Nanobody replacements against the CBS domain protein MJ0729

A tryptophan, the only one in its chain, lay at the site where a nanobody was modelled on MJ0729, a CBS domain-containing protein from Methanococcales. Much of the remaining site mixed leucines and isoleucines with acidic residues. All structures and outcomes here were computed, and none was tested experimentally.

The target sequence was: MMIMKVKEVMNKDFIKISPNDIGGEVVQTLYKEKKNYAPVIEDGKLVGWITALDLLIGCKHSKIEDLMLLIDEIKILKENDEVTDELIDEIIKNEDIAYPVINDRDEVVGTLSVFDLLKYYKNR

The starting nanobody was: QLQLVESGGGLVQAGGSLRLSCTASGSVAQMGWFRQGPGKEREFVAYIYVKRGKIYYADSVKGRFTISRDNAKNTLYLQMNSLKSEDTAVYYCAAEALYNPGLLVWGKGTRVTVSS

Structure prediction before any mutation:
Amino acid sequence: MMIMKVKEVMNKDFIKISPNDIGGEVVQTLYKEKKNYAPVIEDGKLVGWITALDLLIGCKHSKIEDLMLLIDEIKILKENDEVTDELIDEIIKNEDIAYPVINDRDEVVGTLSVFDLLKYYKNR
Amino acid sequence: QLQLVESGGGLVQAGGSLRLSCTASGSVAQMGWFRQGPGKEREFVAYIYVKRGKIYYADSVKGRFTISRDNAKNTLYLQMNSLKSEDTAVYYCAAEALYNPGLLVWGKGTRVTVSS
């Protein structure tokens, strides 16, 4: 029984943030889009991860690069990874977060959250 | 599952000092302290980015409170000096887990009461 791939479930309509963006402006973007997180992207590539908490703690004039989680501090999925039972269990345990999804060129192609799993199973 | 356990709260006279501790059960990217006073919203107190060592303080506590971390014990400290009655609150430890972006975990809180 073949397990589906991350690219089949992921959200392709994600917010894109630049490391040079300003915290106060990004707060407004996340609020408008009803998101608590976003990938930080430079030249299409993942360079970090920003959360609503980081934006509330930092100065509103701080650059995103000073507030973001670094690549070696986050879990990153590949678009061709299988959505195994182990991955599903991990996603369920870590409620209300998302994972950045990259392709073989390290370009951000989506995000994956428990919400995306629910949408997939609802529509099967 | 990342868990946070605070300790060190208590009753102290104004002008006194108190040290709070928070131990994490797993790896964290960032840790900090928040507090909620009677009838108030939860507010930021102090925060540290673990890998970079960058520290932020709320204006109301700058110069009086010091955040620090013992990485070997996975423990965060808040040294509170020159305490004021306004510092009376439940103090909550918070952390963002390493490798689980956006996962914010809270401790149960430890009560600090500053008497006149």
């Amino acid at each position: 029984m073949m397990i589906m791939k991350v690219k089949e479930v992921m959200n392709k309509d994600f917010i894109k943030i630049s490391p040079n963006d300003i915290g106060g402006e990004v707060v407004q973007t996340l609020y408008k889009e009803k998101k608590n997180y976003a990938p930080v992207i430079e030249d299409g590539k993942l360079v970090g991860w920003i959360t609503a908490l980081d934006l509330l703690i930092g100065c509103k004039h701080s650059k995103i690069e000073d507030l973001m989680l670094l690549i070696d501090e986050i879990k990153i999925l590949k678009e061709n990874d299988e959505v195994t039972d182990e991955l599903i269990d991990e996603i369920i345990k870590n409620e209300d977060i998302a994972y950045p999804v990259i392709n073989d060129r390290d370009e951000v192609v989506g995000t994956l959250s428990v919400f995306d799993l629910l949408k997939y199973y609802k529509n099967r | 599952q990342l868990q946070l356990v605070e300790s060190g709260g208590g009753l102290v006279q104004a002008g006194g000092s108190l040290r709070l501790s928070c131990t994490a059960s797993g790896s964290v990217a960032q840790m900090g302290w928040f507090r909620q006073g009677p009838g108030k919203e939860r507010e930021f107190v102090a925060y540290i980015y673990v890998k970079r060592g960058k520290i932020y303080y709320a204006d109301s506590v700058k110069g009086r409170f010091t955040i620090s971390r013992d990485n070997a014990k996975n423990t965060l400290y808040l040294q509170m000096n020159s305490l004021k009655s306004e510092d009376t609150a439940v103090y909550y430890c918070a952390a963002e887990a390493l490798y689980n972006p956006g996962l914010l975990v809270w401790g149960k809180g430890t009560r600090v009461t500053v008497s006149s």

Numbering ran sequentially along each chain, without an antibody scheme. Every replacement was made in the nanobody, on the best design so far, called the template.

Round 1 tried R52Y+Y56S. R52 had hydrogen-bonded to the backbone of target E65 and M68 and rested on L70, while Y56 touched target I57. The variant was predicted to bind more weakly. It could not be placed reliably, so loss of the arginine's hydrogen bonds was only a plausible cause.

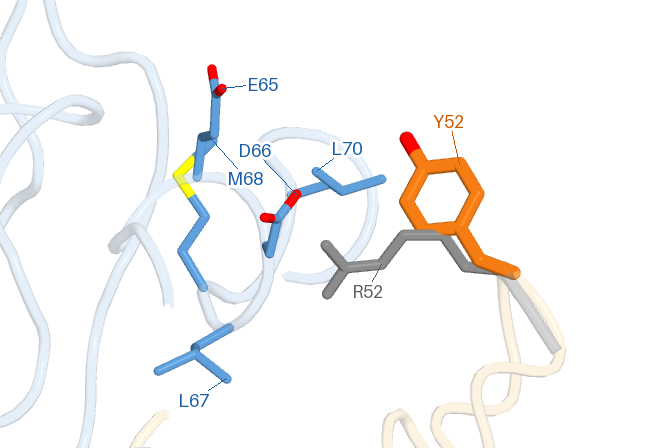
R52Y is overlaid on the template's pose, with the old side chain gray, the new one orange, and target E65, M68 and L70 blue. Throughout, dashed lines are the polar contacts of just the one model drawn; the text counts only contacts that most of the models share.

Round 2 made Y99E+N100F in the third binding loop. Binder Y99 had paired backbones with target E73 and K75 and touched I74; N100 hydrogen-bonded to target N94 and touched I97. Predicted binding weakened, leaving no dependable pose. Phenylalanine's side chain could not have kept asparagine's hydrogen bond.

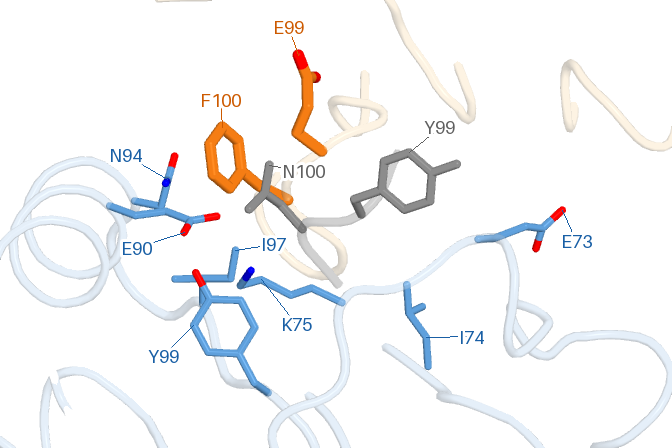
Y99E+N100F is shown with target E73, K75, N94 and I97.

In round 3, L103F+L104D replaced leucines lying against target I97 and L53, respectively. Weaker binding was predicted, with the placement uncertain. A charged aspartate may have been costly beside a target leucine.

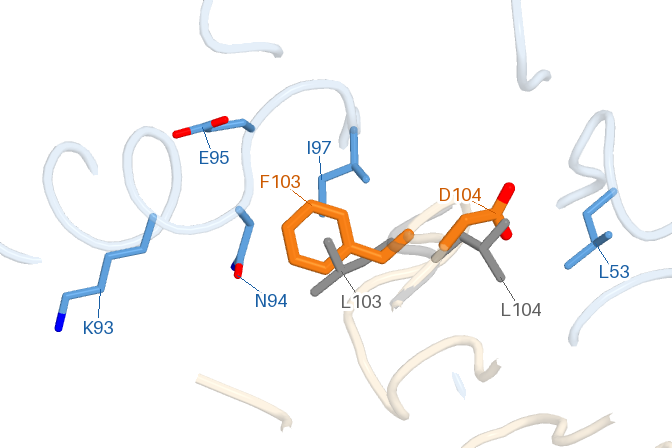
L103F+L104D is laid onto the template's pose near target L53 and I97.

Round 4, R52N+L98K, changed the backbone-binding arginine and a leucine touching target E73. This design was predicted to bind more weakly. Its contacts were unresolved, but asparagine was perhaps too short to reach the arginine's partners.

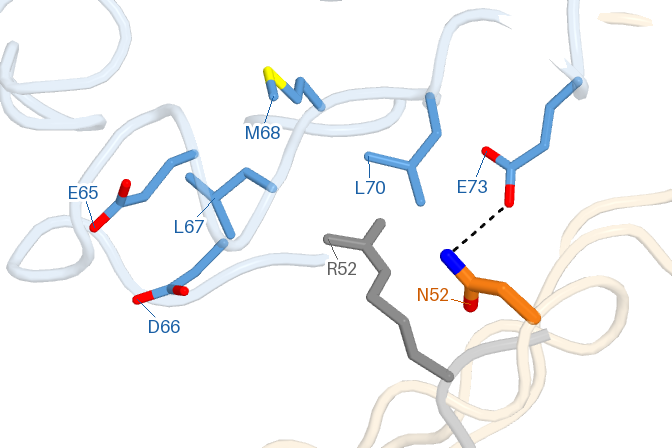
R52N appears with target E65, M68 and L70.

K51H+G102L followed in round 5. K51 had formed a salt bridge with target D72, and G102 grazed target W49, T51 and I97. Computed affinity fell, and no clear pose emerged. Mostly uncharged histidine may have given up the bridge, or leucine may have crowded the loop.

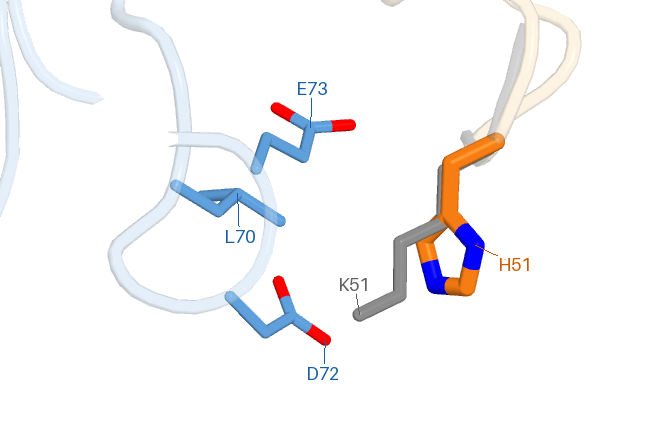
K51H is superimposed on the template's pose beside target D72 and E73.

Round 6 brought A29Y+R52H, changing an alanine against target E73 and the arginine over target L70. The pair was predicted to bind more weakly, in no settled orientation. Histidine probably lacked arginine's reach, though the bulky tyrosine could also have contributed.

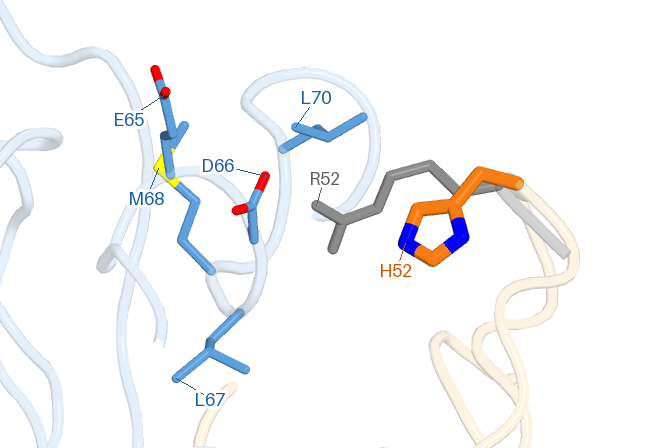
R52H is overlaid on the template's pose near target E65, M68 and L70.

Round 7 used A29K+L103Y, at residues touching target E73 and I97, respectively. Modelled binding was weaker. Lysine near a glutamate might have seemed favorable, and without a trustworthy pose the result went unexplained.

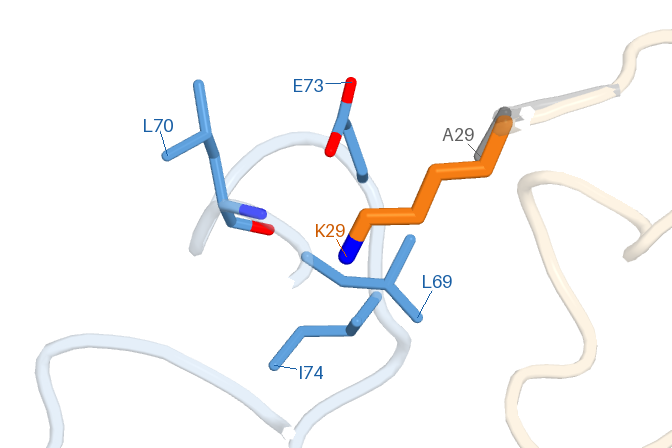
A29K is laid onto the template's pose by target L69 and E73.

In round 8, K51I+N100Y altered the partners of target D72 and N94. The nanobody was predicted to bind more weakly and could not be positioned with confidence. As in round 5, losing the lysine's charge was one possible reason.

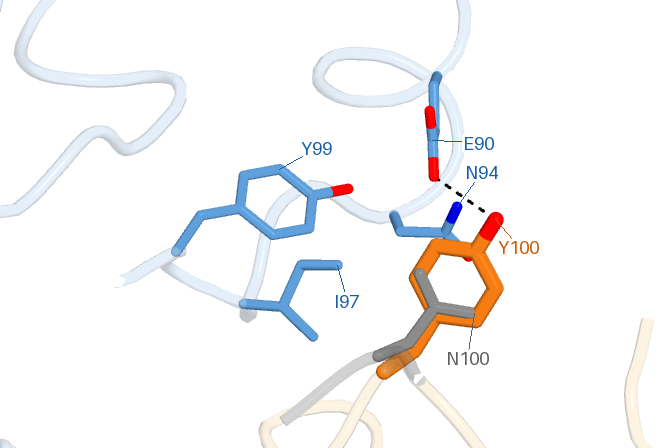
N100Y is shown with target E90, N94 and I97.

Round 9 tested Y99W+P101R. Binder Y99 had lain along target E73 to K75, and P101 against target W49 and I74. The prediction was for weaker binding, with no reliable geometry. A long, charged arginine likely suited that nonpolar patch less than compact proline.

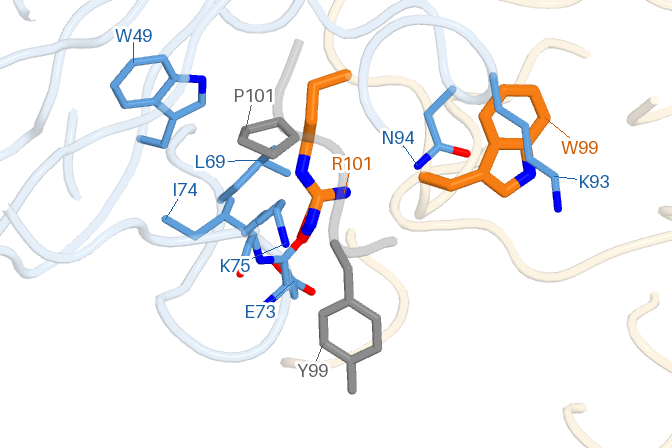
Y99W+P101R appears among target W49, E73 and I74.

Round 10 combined E96M+Y99E. E96 had hydrogen-bonded to target T51 and touched L53, close to the like charge of D54; binder Y99 ran along target E73 to K75. Predicted binding was about unchanged, and the starting design remained the template. M96 reached target L69, E99 held no lasting contact, and P101 left target W49. Relief of charge repulsion may have offset the losses.

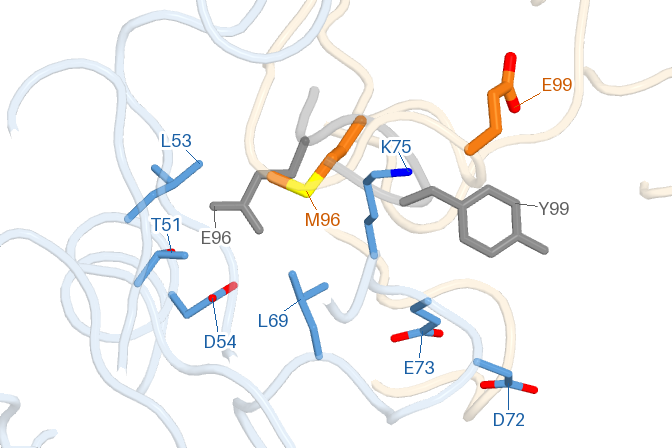
E96M+Y99E is shown with target T51, D54, L69 and E73.

Round 11 made Y56F+E96T, changing the tyrosine on target I57 and the glutamate near target D54. The variant was predicted to bind more tightly and became the template. F56 spread across target I57, G58, D66 and L67, T96 only brushed target L53, and A29 left target E73. Better ring packing, less repulsion, or both could have accounted for the gain.

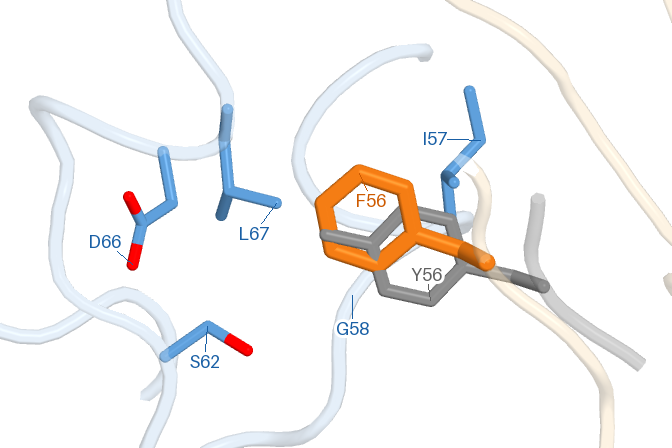
Y56F appears with target I57, G58, D66 and L67.

In round 12, L98Q+N100G replaced the leucine on target E73 and the asparagine bonded to target N94. Expected affinity dropped. Q98 hydrogen-bonded to the backbone of target D72, and G100 to that of K75, but binder Y99 stopped resting on target E73. The new bonds apparently did not repay the lost contacts.

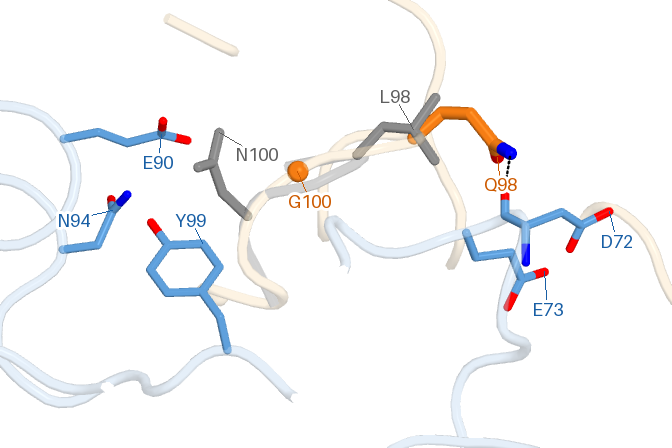
L98Q+N100G is shown near target D72, E73 and N94.

Round 13 tried Y47F+R52F. Y47 had touched target I57, while R52 now bonded to the backbone of target E65, D66 and M68. The design was predicted to bind more weakly. F47 added target L53, and F52 kept target L70 but lost the hydrogen bonds, suggesting that packing alone was insufficient there.

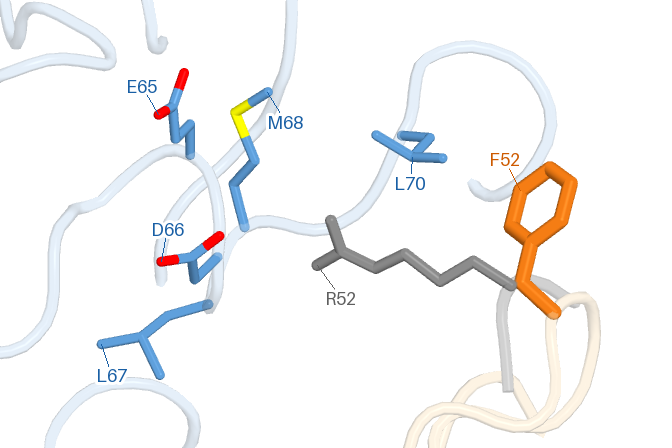
R52F appears beside target E65, D66, M68 and L70.

Round 14, Y47L+V50I, changed the same tyrosine on target I57 and a valine with no persistent target contact. Tighter binding was predicted, and both replacements entered the template. L47 met target L53 and I57, Q30 gained target T51 and L53, and A29 reached target L69. Leucine plausibly fitted the aliphatic patch better, although I50, still without steady contact, might have helped indirectly.

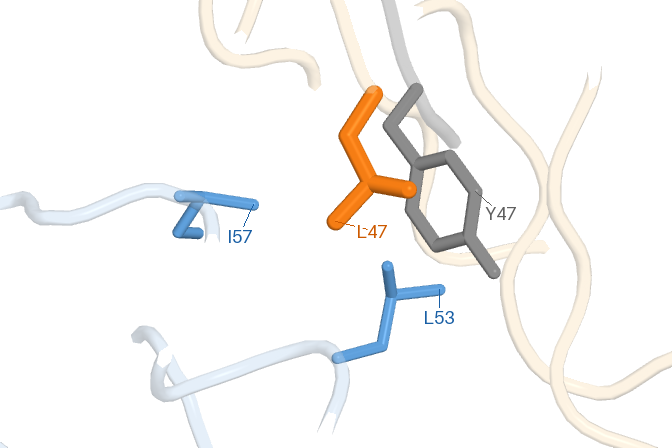
Y47L is shown with target L53 and I57.

T96H+P101Y came in round 15. T96 had skimmed target T51, L53 and L69, and P101 sat on target W49 and I74. This variant was predicted to bind far more weakly. The nanobody shifted, with H96 on target T51 and Y101 contacting the target's T51, I74, K75 and Y99, while A29 and Q30 lost their recent gains. The larger rings may have pushed it out of position.

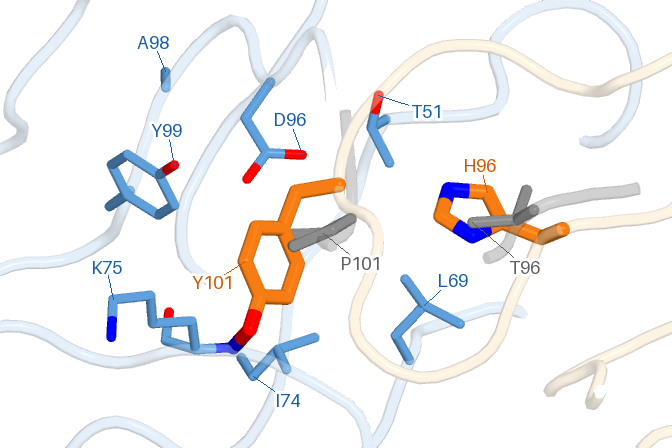
T96H+P101Y appears with target T51, I74, K75 and Y99.

Round 16 applied R52K+P101W to the arginine holding the target backbone and the proline on target W49 and I74. Binding was computed to be weaker. K52 kept the hydrogen bonds but no longer lay against target D66 and L70. W101 merely grazed target I97, and binder Y99 lost its bond to target K75. Lost packing at either position could have been responsible.

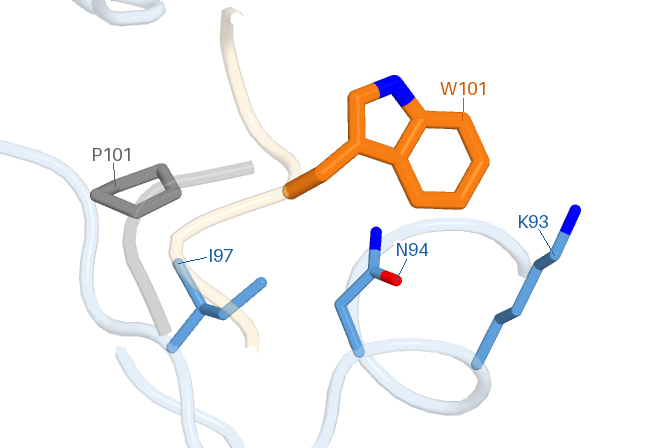
P101W is shown near target K93, N94 and I97, with the old binder laid onto the new pose.

In round 17, R52L+T96E replaced that same arginine and returned glutamate to a position lightly touching target T51, L53 and L69. Predicted binding was much weaker, with no credible pose. The pair probably both removed hydrogen bonds and restored repulsion from target D54.

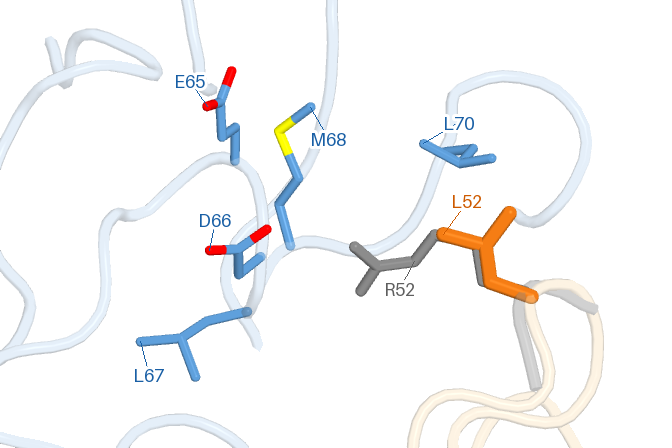
R52L is overlaid on the template's pose beside target E65, D66 and M68.

Round 18 made Q30V+L103K. Q30 had hydrogen-bonded to target T51 and D54 and touched L53 and L69, whereas L103 scarcely reached target N94, E95 and D96. The design was predicted to bind more tightly and became the template. In a shifted pose, V30 lay on target L55 and K103 formed a salt bridge with target D96. F34 moved to target D54, and F44 met target G58 and C59. The added charge pair and the repacking were both plausible causes.

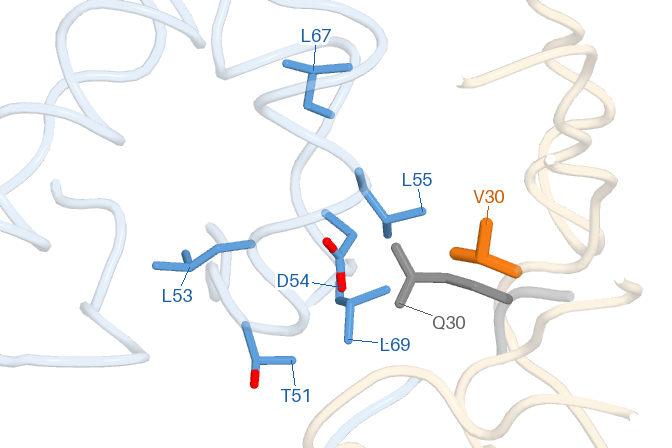
Q30V appears with target T51, D54, L55 and L69.

That template, carrying Q30V+Y47L+V50I+Y56F+E96T+L103K, was the best design overall. It was predicted to bind far more tightly than the start, through a confidently modelled interface.

Its sequence was: QLQLVESGGGLVQAGGSLRLSCTASGSVAVMGWFRQGPGKEREFVALIYIKRGKIFYADSVKGRFTISRDNAKNTLYLQMNSLKSEDTAVYYCAATALYNPGKLVWGKGTRVTVSS

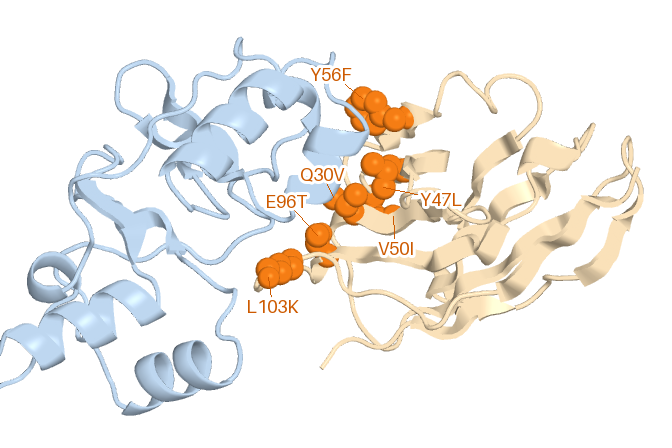
The final complex shows the target in pale blue and the nanobody in pale orange, with side chains that differ from the start as orange spheres.

Because replacements came in pairs, each position's preference remained an inference. The predictions favored positive residues facing this target's acids: binder K51, K54 and K103 bridged to target D72, D66 and D96, respectively. They also favored arginine at binder position 52, which both bonded to the target backbone and covered target L70. Every variant lacking it fared worse, even the one with lysine.

On the nonpolar surface, the favored design set V30 and L47 against target L55, F44 and F56 against target C59, and Y49 against target L67. Its third loop kept L98 and Y99 along target E73, N100 beside target I97, and compact P101 on target I74. The predictions leaned toward a small neutral residue at binder position 96, and away from an acid there or at 104, bulky side chains at 101, and any loss of K51 or R52.